User: The target is a head decoration protein: MIFSKTSVSGTVEILAADEFTAIPILVDETSAVKAGTPMTSAGKKIAATSFATAAGMLLYDVDPTVNPNGALLVQGVVDKKKAQAHSGVTLDTTFAVPGIILRDNIGVNE
The starting minibinder is: SALNRANFMAFKFVIDRGKQYVRENPKDKRSLDDIVDMLVREFRRAYREGGGTVSEADLEQVLDNLRQPREFIIARIRKVRRRNQ

Predicted starting complex, target first:
């Protein structure tokens, strides 16, 4: 019960390591896109059955009706569980951006 | 576009300088919100001195746009400050 409470007190952190490389992107959507969402280079989200056209992953939440400017992660280590939970996107092996490593088990030494 | 590049420059500046600042100033006890506000003002000056091409109105929009990544920025800086305490 208490664990199902939606809390916004903490930051949603999709990165599993400190080092990352991101590039600028304009999010070309009509509603908010969550961090952890695979994106094309044209700023379109991918929530379909294949991520083959992904150029990277959105680094922080963007509401394009307020400000479409975002950061596209192109190199780094991602906490797969957190990214999937926050974005609502289930990632599979079709997500294969060469610079991004998806880590399943990033707890203490695991 | 020049505006999108300026937005990203501001984002990177505040993160990188924020990490550097807290490493070099471990005794500064200000909230990270205050430190980020200081760095946003420093970005404005550095952008102008570095020959940035967007208008003053666009620069104001760039600075305002940092509200969207703000929690991400603070989280990255906080991790560095915690390691130095």
């Amino acid at each position: 019960m208490i664990f199902s409470k939606t809390s916004v007190s903490g930051t949603v952190e999709i990165l599993a390591a400190d080092e990352f490389t991101a590039i600028p992107i304009l999010v070309d959507e009509t509603s908010a896109v969550k961090a952890g969402t695979p994106m094309t280079s044209a700023g379109k989200k991918i929530a379909a059955t294949s991520f083959a056209t992904a150029a990277g992953m959105l680094l922080y939440d963007v509401d394009p009706t307020v400000n479409p400017n975002g950061a596209l992660l192109v190199q780094g280590v991602v906490d797969k569980k957190k990214a999937q939970a926050h974005s609502g996107v289930t990632l599979d092996t079709t997500f294969a951006v060469p610079g991004i490593i998806l880590r399943d088990n990033i707890g203490v030494n695991e | 576009s020049a505006l999108n590049r300026a937005n990203f420059m501001a984002f990177k500046f505040v993160i990188d300088r924020g990490k550097q600042y807290v490493r070099e100033n471990p005794k500064d006890k200000r909230s990270l919100d205050d430190i980020v506000d200081m760095l946003v003002r420093e970005f404005r000056r550095a952008y102008r001195e570095g020959g940035g091409t967007v208008s003053e109105a666009d620069l104001e929009q760039v600075l305002d746009n940092l509200r969207q990544p703000r929690e991400f920025i603070i989280a990255r800086i906080r991790k560095v400050r915690r390691r130095n305490q």
Where do they meet?

Model: The binder's first helix lies against target strands, with Phe8 on the target's Ala22, Ile23 and Pro24. Its third helix crosses target loops, placing Phe72 among the target's Leu15, Phe20, Leu59 and Tyr60, and arginines beside the target's Glu13 and Asp18. All structures here are computed, and every binding outcome is a prediction from the modelled interface, not a measurement.

User: Taking the starting design as the template, what does A75R do?

Model: It is predicted to strengthen binding. Ala75, in the third helix, only grazes the target, whereas arginine lies along the target's Glu13 and forms a salt bridge with it. The added reach probably helps, though neighbouring contacts also rearrange. This mutant becomes the template.

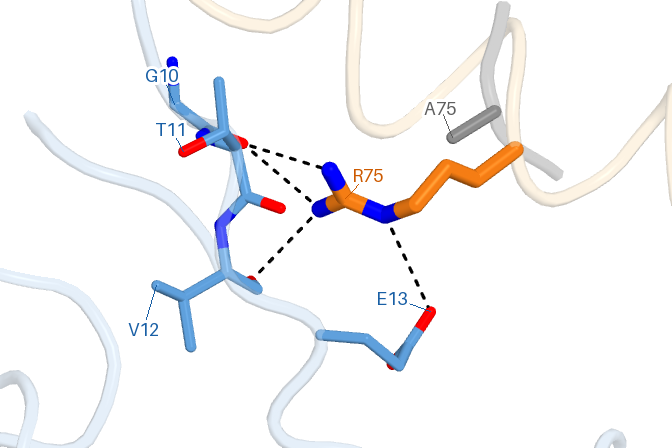
A75R beside target Thr11, Val12 and Glu13, with the old side chain gray, the new one orange and target residues blue. In every panel, a dashed line is a polar contact in that particular model; the text goes by what most predictions agree on, which may be fewer bonds.

User: And Q68N?

Model: It ranks worse. Gln68, in the third helix, touches the target's Val62 and hydrogen-bonds to the backbone of its Asp63 and Asn67. The shorter asparagine bonds to target Asn67 and Asn69 instead, and some first-helix contacts disappear, perhaps because the new bonds strain the fit.

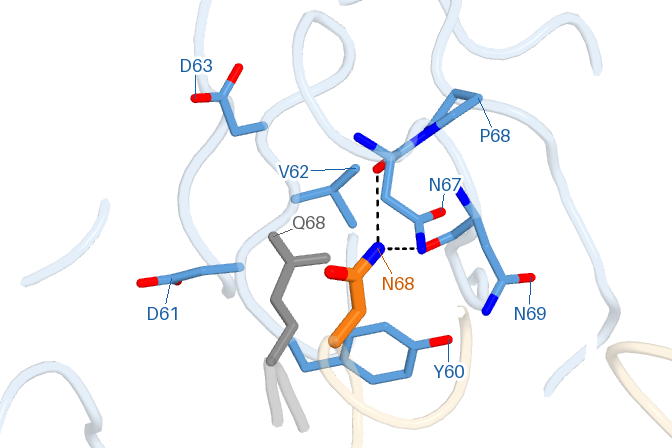
Q68N beside target Val62, Asp63, Asn67 and Asn69.

User: What about F8Y, P69F and E71Y together?

Model: The modelled interface deteriorates sharply, and the binder cannot be placed reliably. All three changes add bulk, including where Phe8 meets the target's strands and Pro69 meets its Tyr60. Crowding is plausible, but no single change can be blamed.

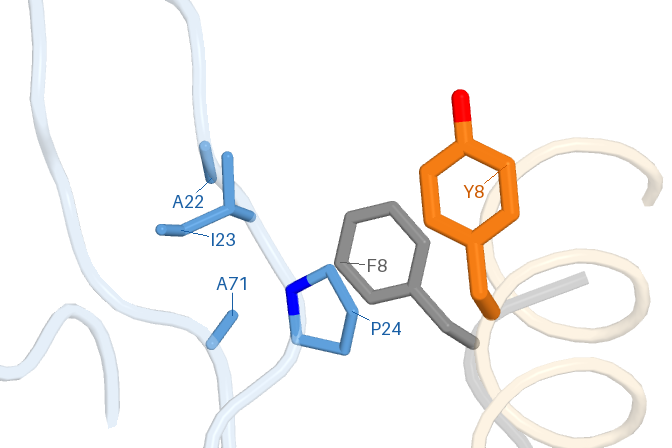
F8Y, laid onto the template's pose, with target Ala22, Ile23, Pro24 and Ala71.

User: F8W with E60L and R70T?

Model: This ranks far worse, with no dependable binding position. The binder's Glu60 and Arg70 have little contact to lose, so an oversized tryptophan at position 8 is the natural suspect, though it is not tested alone.

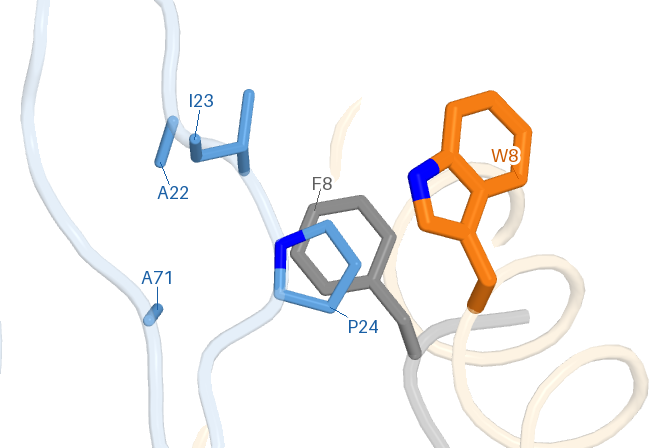
F8W beside target Ala22, Ile23, Pro24 and Ala71.

User: How does R76L fare?

Model: It is predicted to be harmful. Leucine keeps this third-helix position against the target's Phe20 but gives up the salt bridge to its Glu13, and the binder's Lys79 loses its pairing with target Asp18. This acidic patch seems to prefer a polar partner.

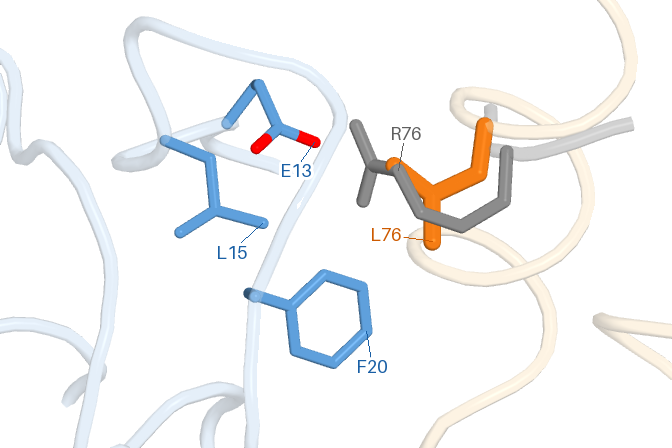
R76L with target Glu13, Leu15 and Phe20.

User: And L63F?

Model: It is predicted to be harmless, without any gain. Neither side chain at this third-helix position makes lasting contact with the target, so the template stays.

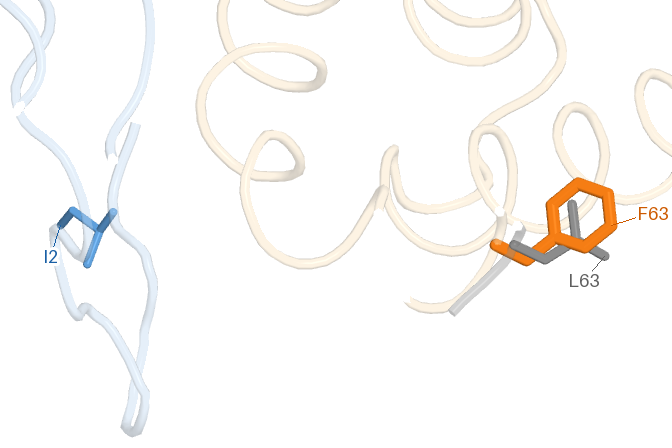
L63F with target Ile2.

User: What happens with F8Y, V40I and Q68L?

Model: They are predicted to weaken binding greatly. Tyr8 hydrogen-bonds to the backbone of target Ala22 but no longer rests on Ile23. Leu68 cannot make glutamine's hydrogen bonds, and position 40, in the second helix, stays clear of the target. Their separate effects are unresolved.

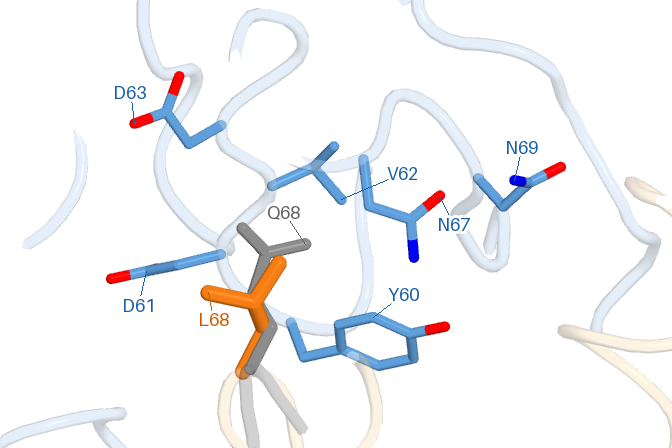
Q68L beside target Val62, Asp63 and Asn67.

User: What does F72E do?

Model: The modelled interface deteriorates badly. Phe72 fills the hydrophobic patch formed by the target's Leu15, Phe20, Leu59 and Tyr60, which glutamate only brushes. The likely cost is both the lost packing and a charge placed where it is poorly solvated.

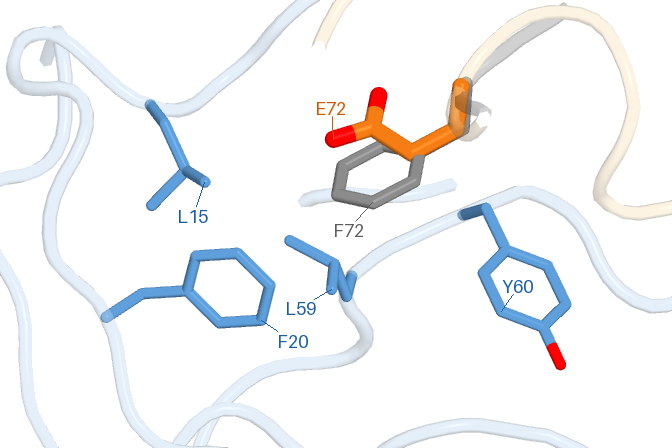
F72E among target Leu15, Phe20, Leu59 and Tyr60.

User: F8L, P69M and R76N?

Model: The mutant ranks far worse and finds no reliable placement. It removes the ring at position 8, the proline against target Tyr60 and the arginine paired with target Glu13. Any of these could matter.

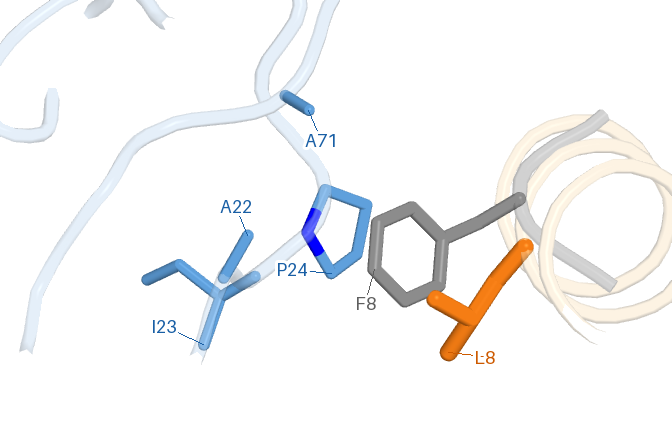
F8L, laid onto the template's pose, with target Ala22, Ile23, Pro24 and Ala71.

User: How about N7V, F8E and R83Q?

Model: Together they are predicted to be very harmful. The binder shifts, Val7 lacks asparagine's contact with target Asn69, and Glu8 retains only target Pro24. Gln83 also gives up the salt bridge to target Asp18, so the losses span both contacting helices.

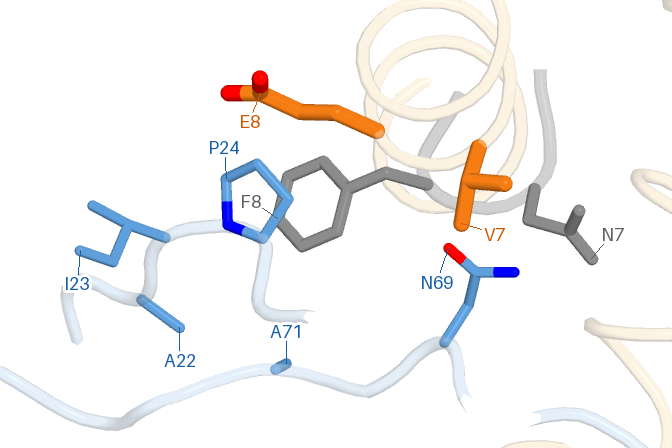
F8E and N7V with target Ala22, Ile23, Pro24 and Asn69.

User: And R70K?

Model: It ranks about the same. Arg70 only skims the target's Ile2, and lysine keeps the charge without any lasting contact, so little seems to be at stake.

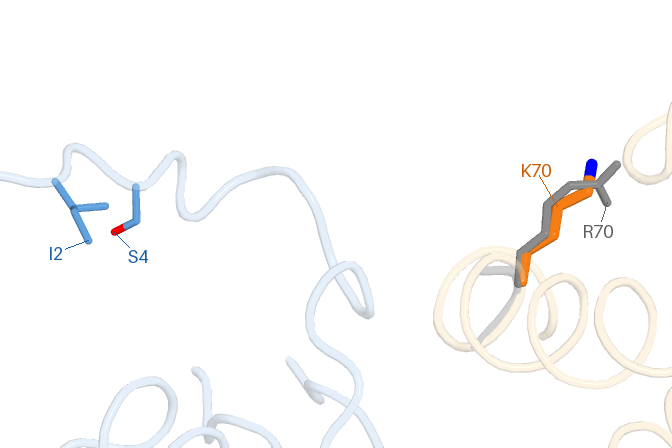
R70K with target Ile2 and Ser4.

User: What about R75Q?

Model: The modelled interface is about as good as before. Glutamine loses the salt bridge and only lightly meets the target's Gly10, Val12 and Glu13. The charge therefore looks dispensable here, and a long polar side chain may be enough. The template keeps arginine.

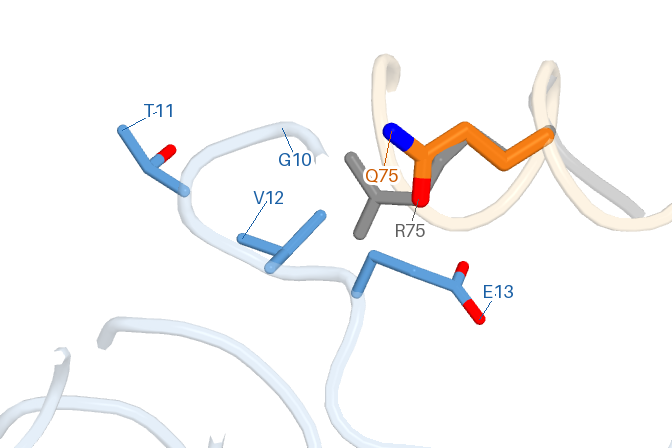
R75Q beside target Gly10, Val12 and Glu13.

User: What does F8E do alone?

Model: It is predicted to weaken binding severely. Glutamate keeps contact with target Pro24 but loses Ala22 and Ile23, and the binder's Asn4 loses its hydrogen bond to target Asn69. This change suffices for a large loss, probably because a charge suits this nonpolar surface so poorly.

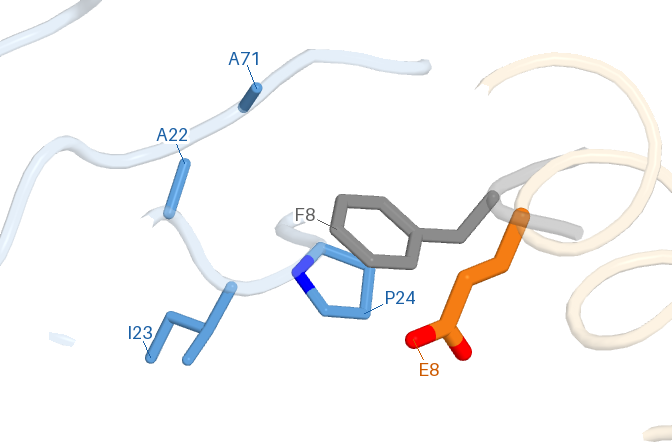
F8E beside target Ala22, Ile23 and Pro24.

User: And Q68A?

Model: It is predicted to be harmless, and the template stays. Alanine drops the contact with target Val62 and the backbone hydrogen bonds, while the binder's Phe8 picks up target Ala71. Those bonds evidently add little overall, so their loss alone cannot explain the asparagine result.

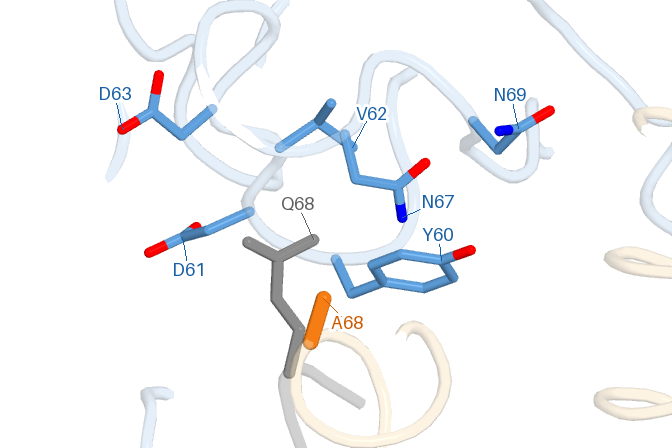
Q68A beside target Tyr60, Asp61, Val62, Asp63 and Asn67.

User: What about E60Q, E71P and R76Q?

Model: The modelled interface improves, and this becomes the template. Pro71 settles against the target's Thr11, which glutamate only grazed. Gln76 replaces the salt bridge to target Glu13 with a hydrogen bond while still touching target Phe20, and the binder's Lys79 moves from target Asp18 toward Glu13. Gln60 stays off the interface. No change can take the credit alone, but position 76 can evidently do without a charge in this setting.

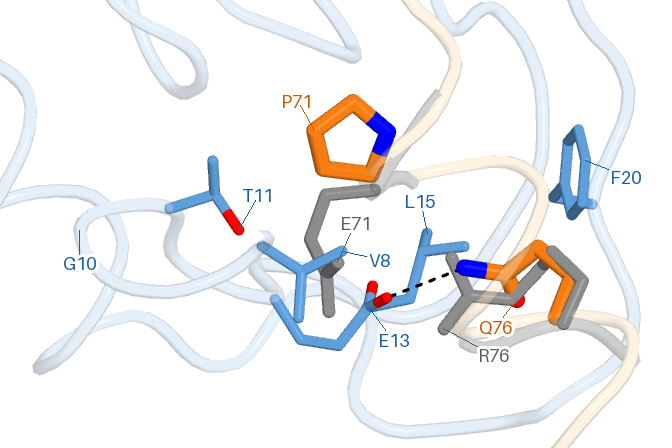
R76Q and E71P with target Thr11, Glu13 and Phe20.

User: How does N4M fare?

Model: It is predicted to be helpful and is carried forward. In this template Asn4, in the first helix, touches target Leu26 but has already lost its hydrogen bond. Methionine reaches both Leu26 and Pro24 on the target, plausibly extending the hydrophobic contact beside the binder's Phe8, although Gln76 slips off target Phe20.

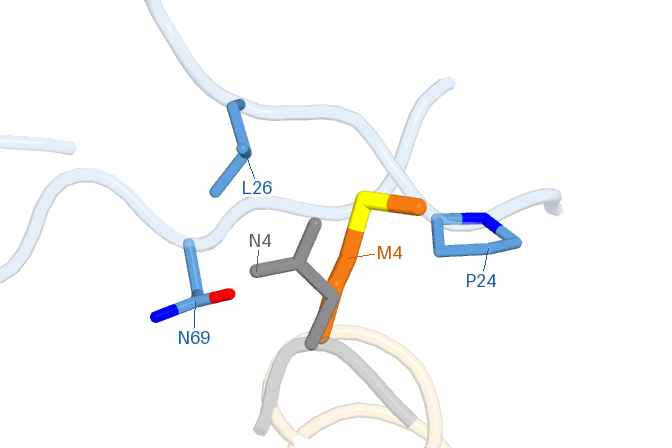
N4M with target Pro24, Leu26 and Asn69.

User: And R75A?

Model: It ranks worse, so arginine stays. Here Arg75 pairs with target Glu13 and hydrogen-bonds to the backbone of target Thr11 and Val12. Alanine loses these interactions, and the binder's Lys79 no longer lies against Glu13. Since glutamine is tolerated in the earlier template, reach and polarity may matter more than charge.

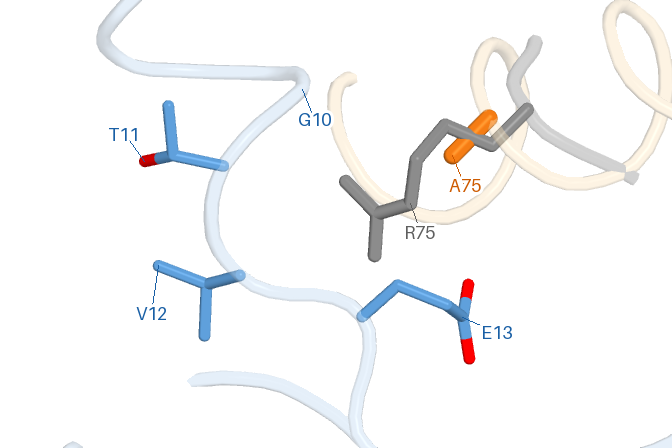
R75A beside target Thr11, Val12 and Glu13.

User: Which design comes out best?

Model: The one carrying N4M, E60Q, E71P, A75R and R76Q, which ranks far better than the start and has a confidently predicted interface: SALMRANFMAFKFVIDRGKQYVRENPKDKRSLDDIVDMLVREFRRAYREGGGTVSEADLQQVLDNLRQPRPFIIRQIRKVRRRNQ

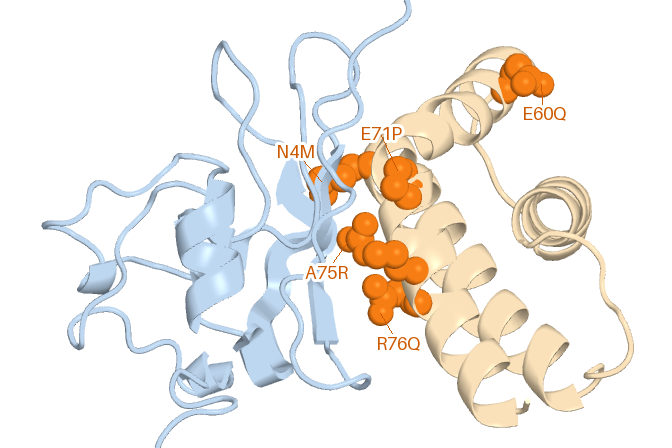
The final complex, with the target pale blue, the binder pale orange and side chains that differ from the start as orange spheres.

User: What does this target want from a binder?

Model: The predictions favor two aromatic anchors: Phe8 on the target's Ala22, Ile23 and Pro24, and Phe72 among its Leu15, Phe20, Leu59 and Tyr60. Glutamate at either is very costly. Tyrosine, tryptophan and leucine at position 8 appear only in combinations, all of which fare badly. Next to that anchor, the hydrophobic Met4 is preferred to asparagine.

Around the target's Glu13 and Asp18, the predictions favor long polar side chains, as in the binder's Arg75, Gln76, Lys79 and Arg83. Alanine at 75 and leucine at 76 are best avoided. Binder position 68 accepts glutamine or alanine but disfavors asparagine, while positions 63 and 70 are indifferent to the changes tried.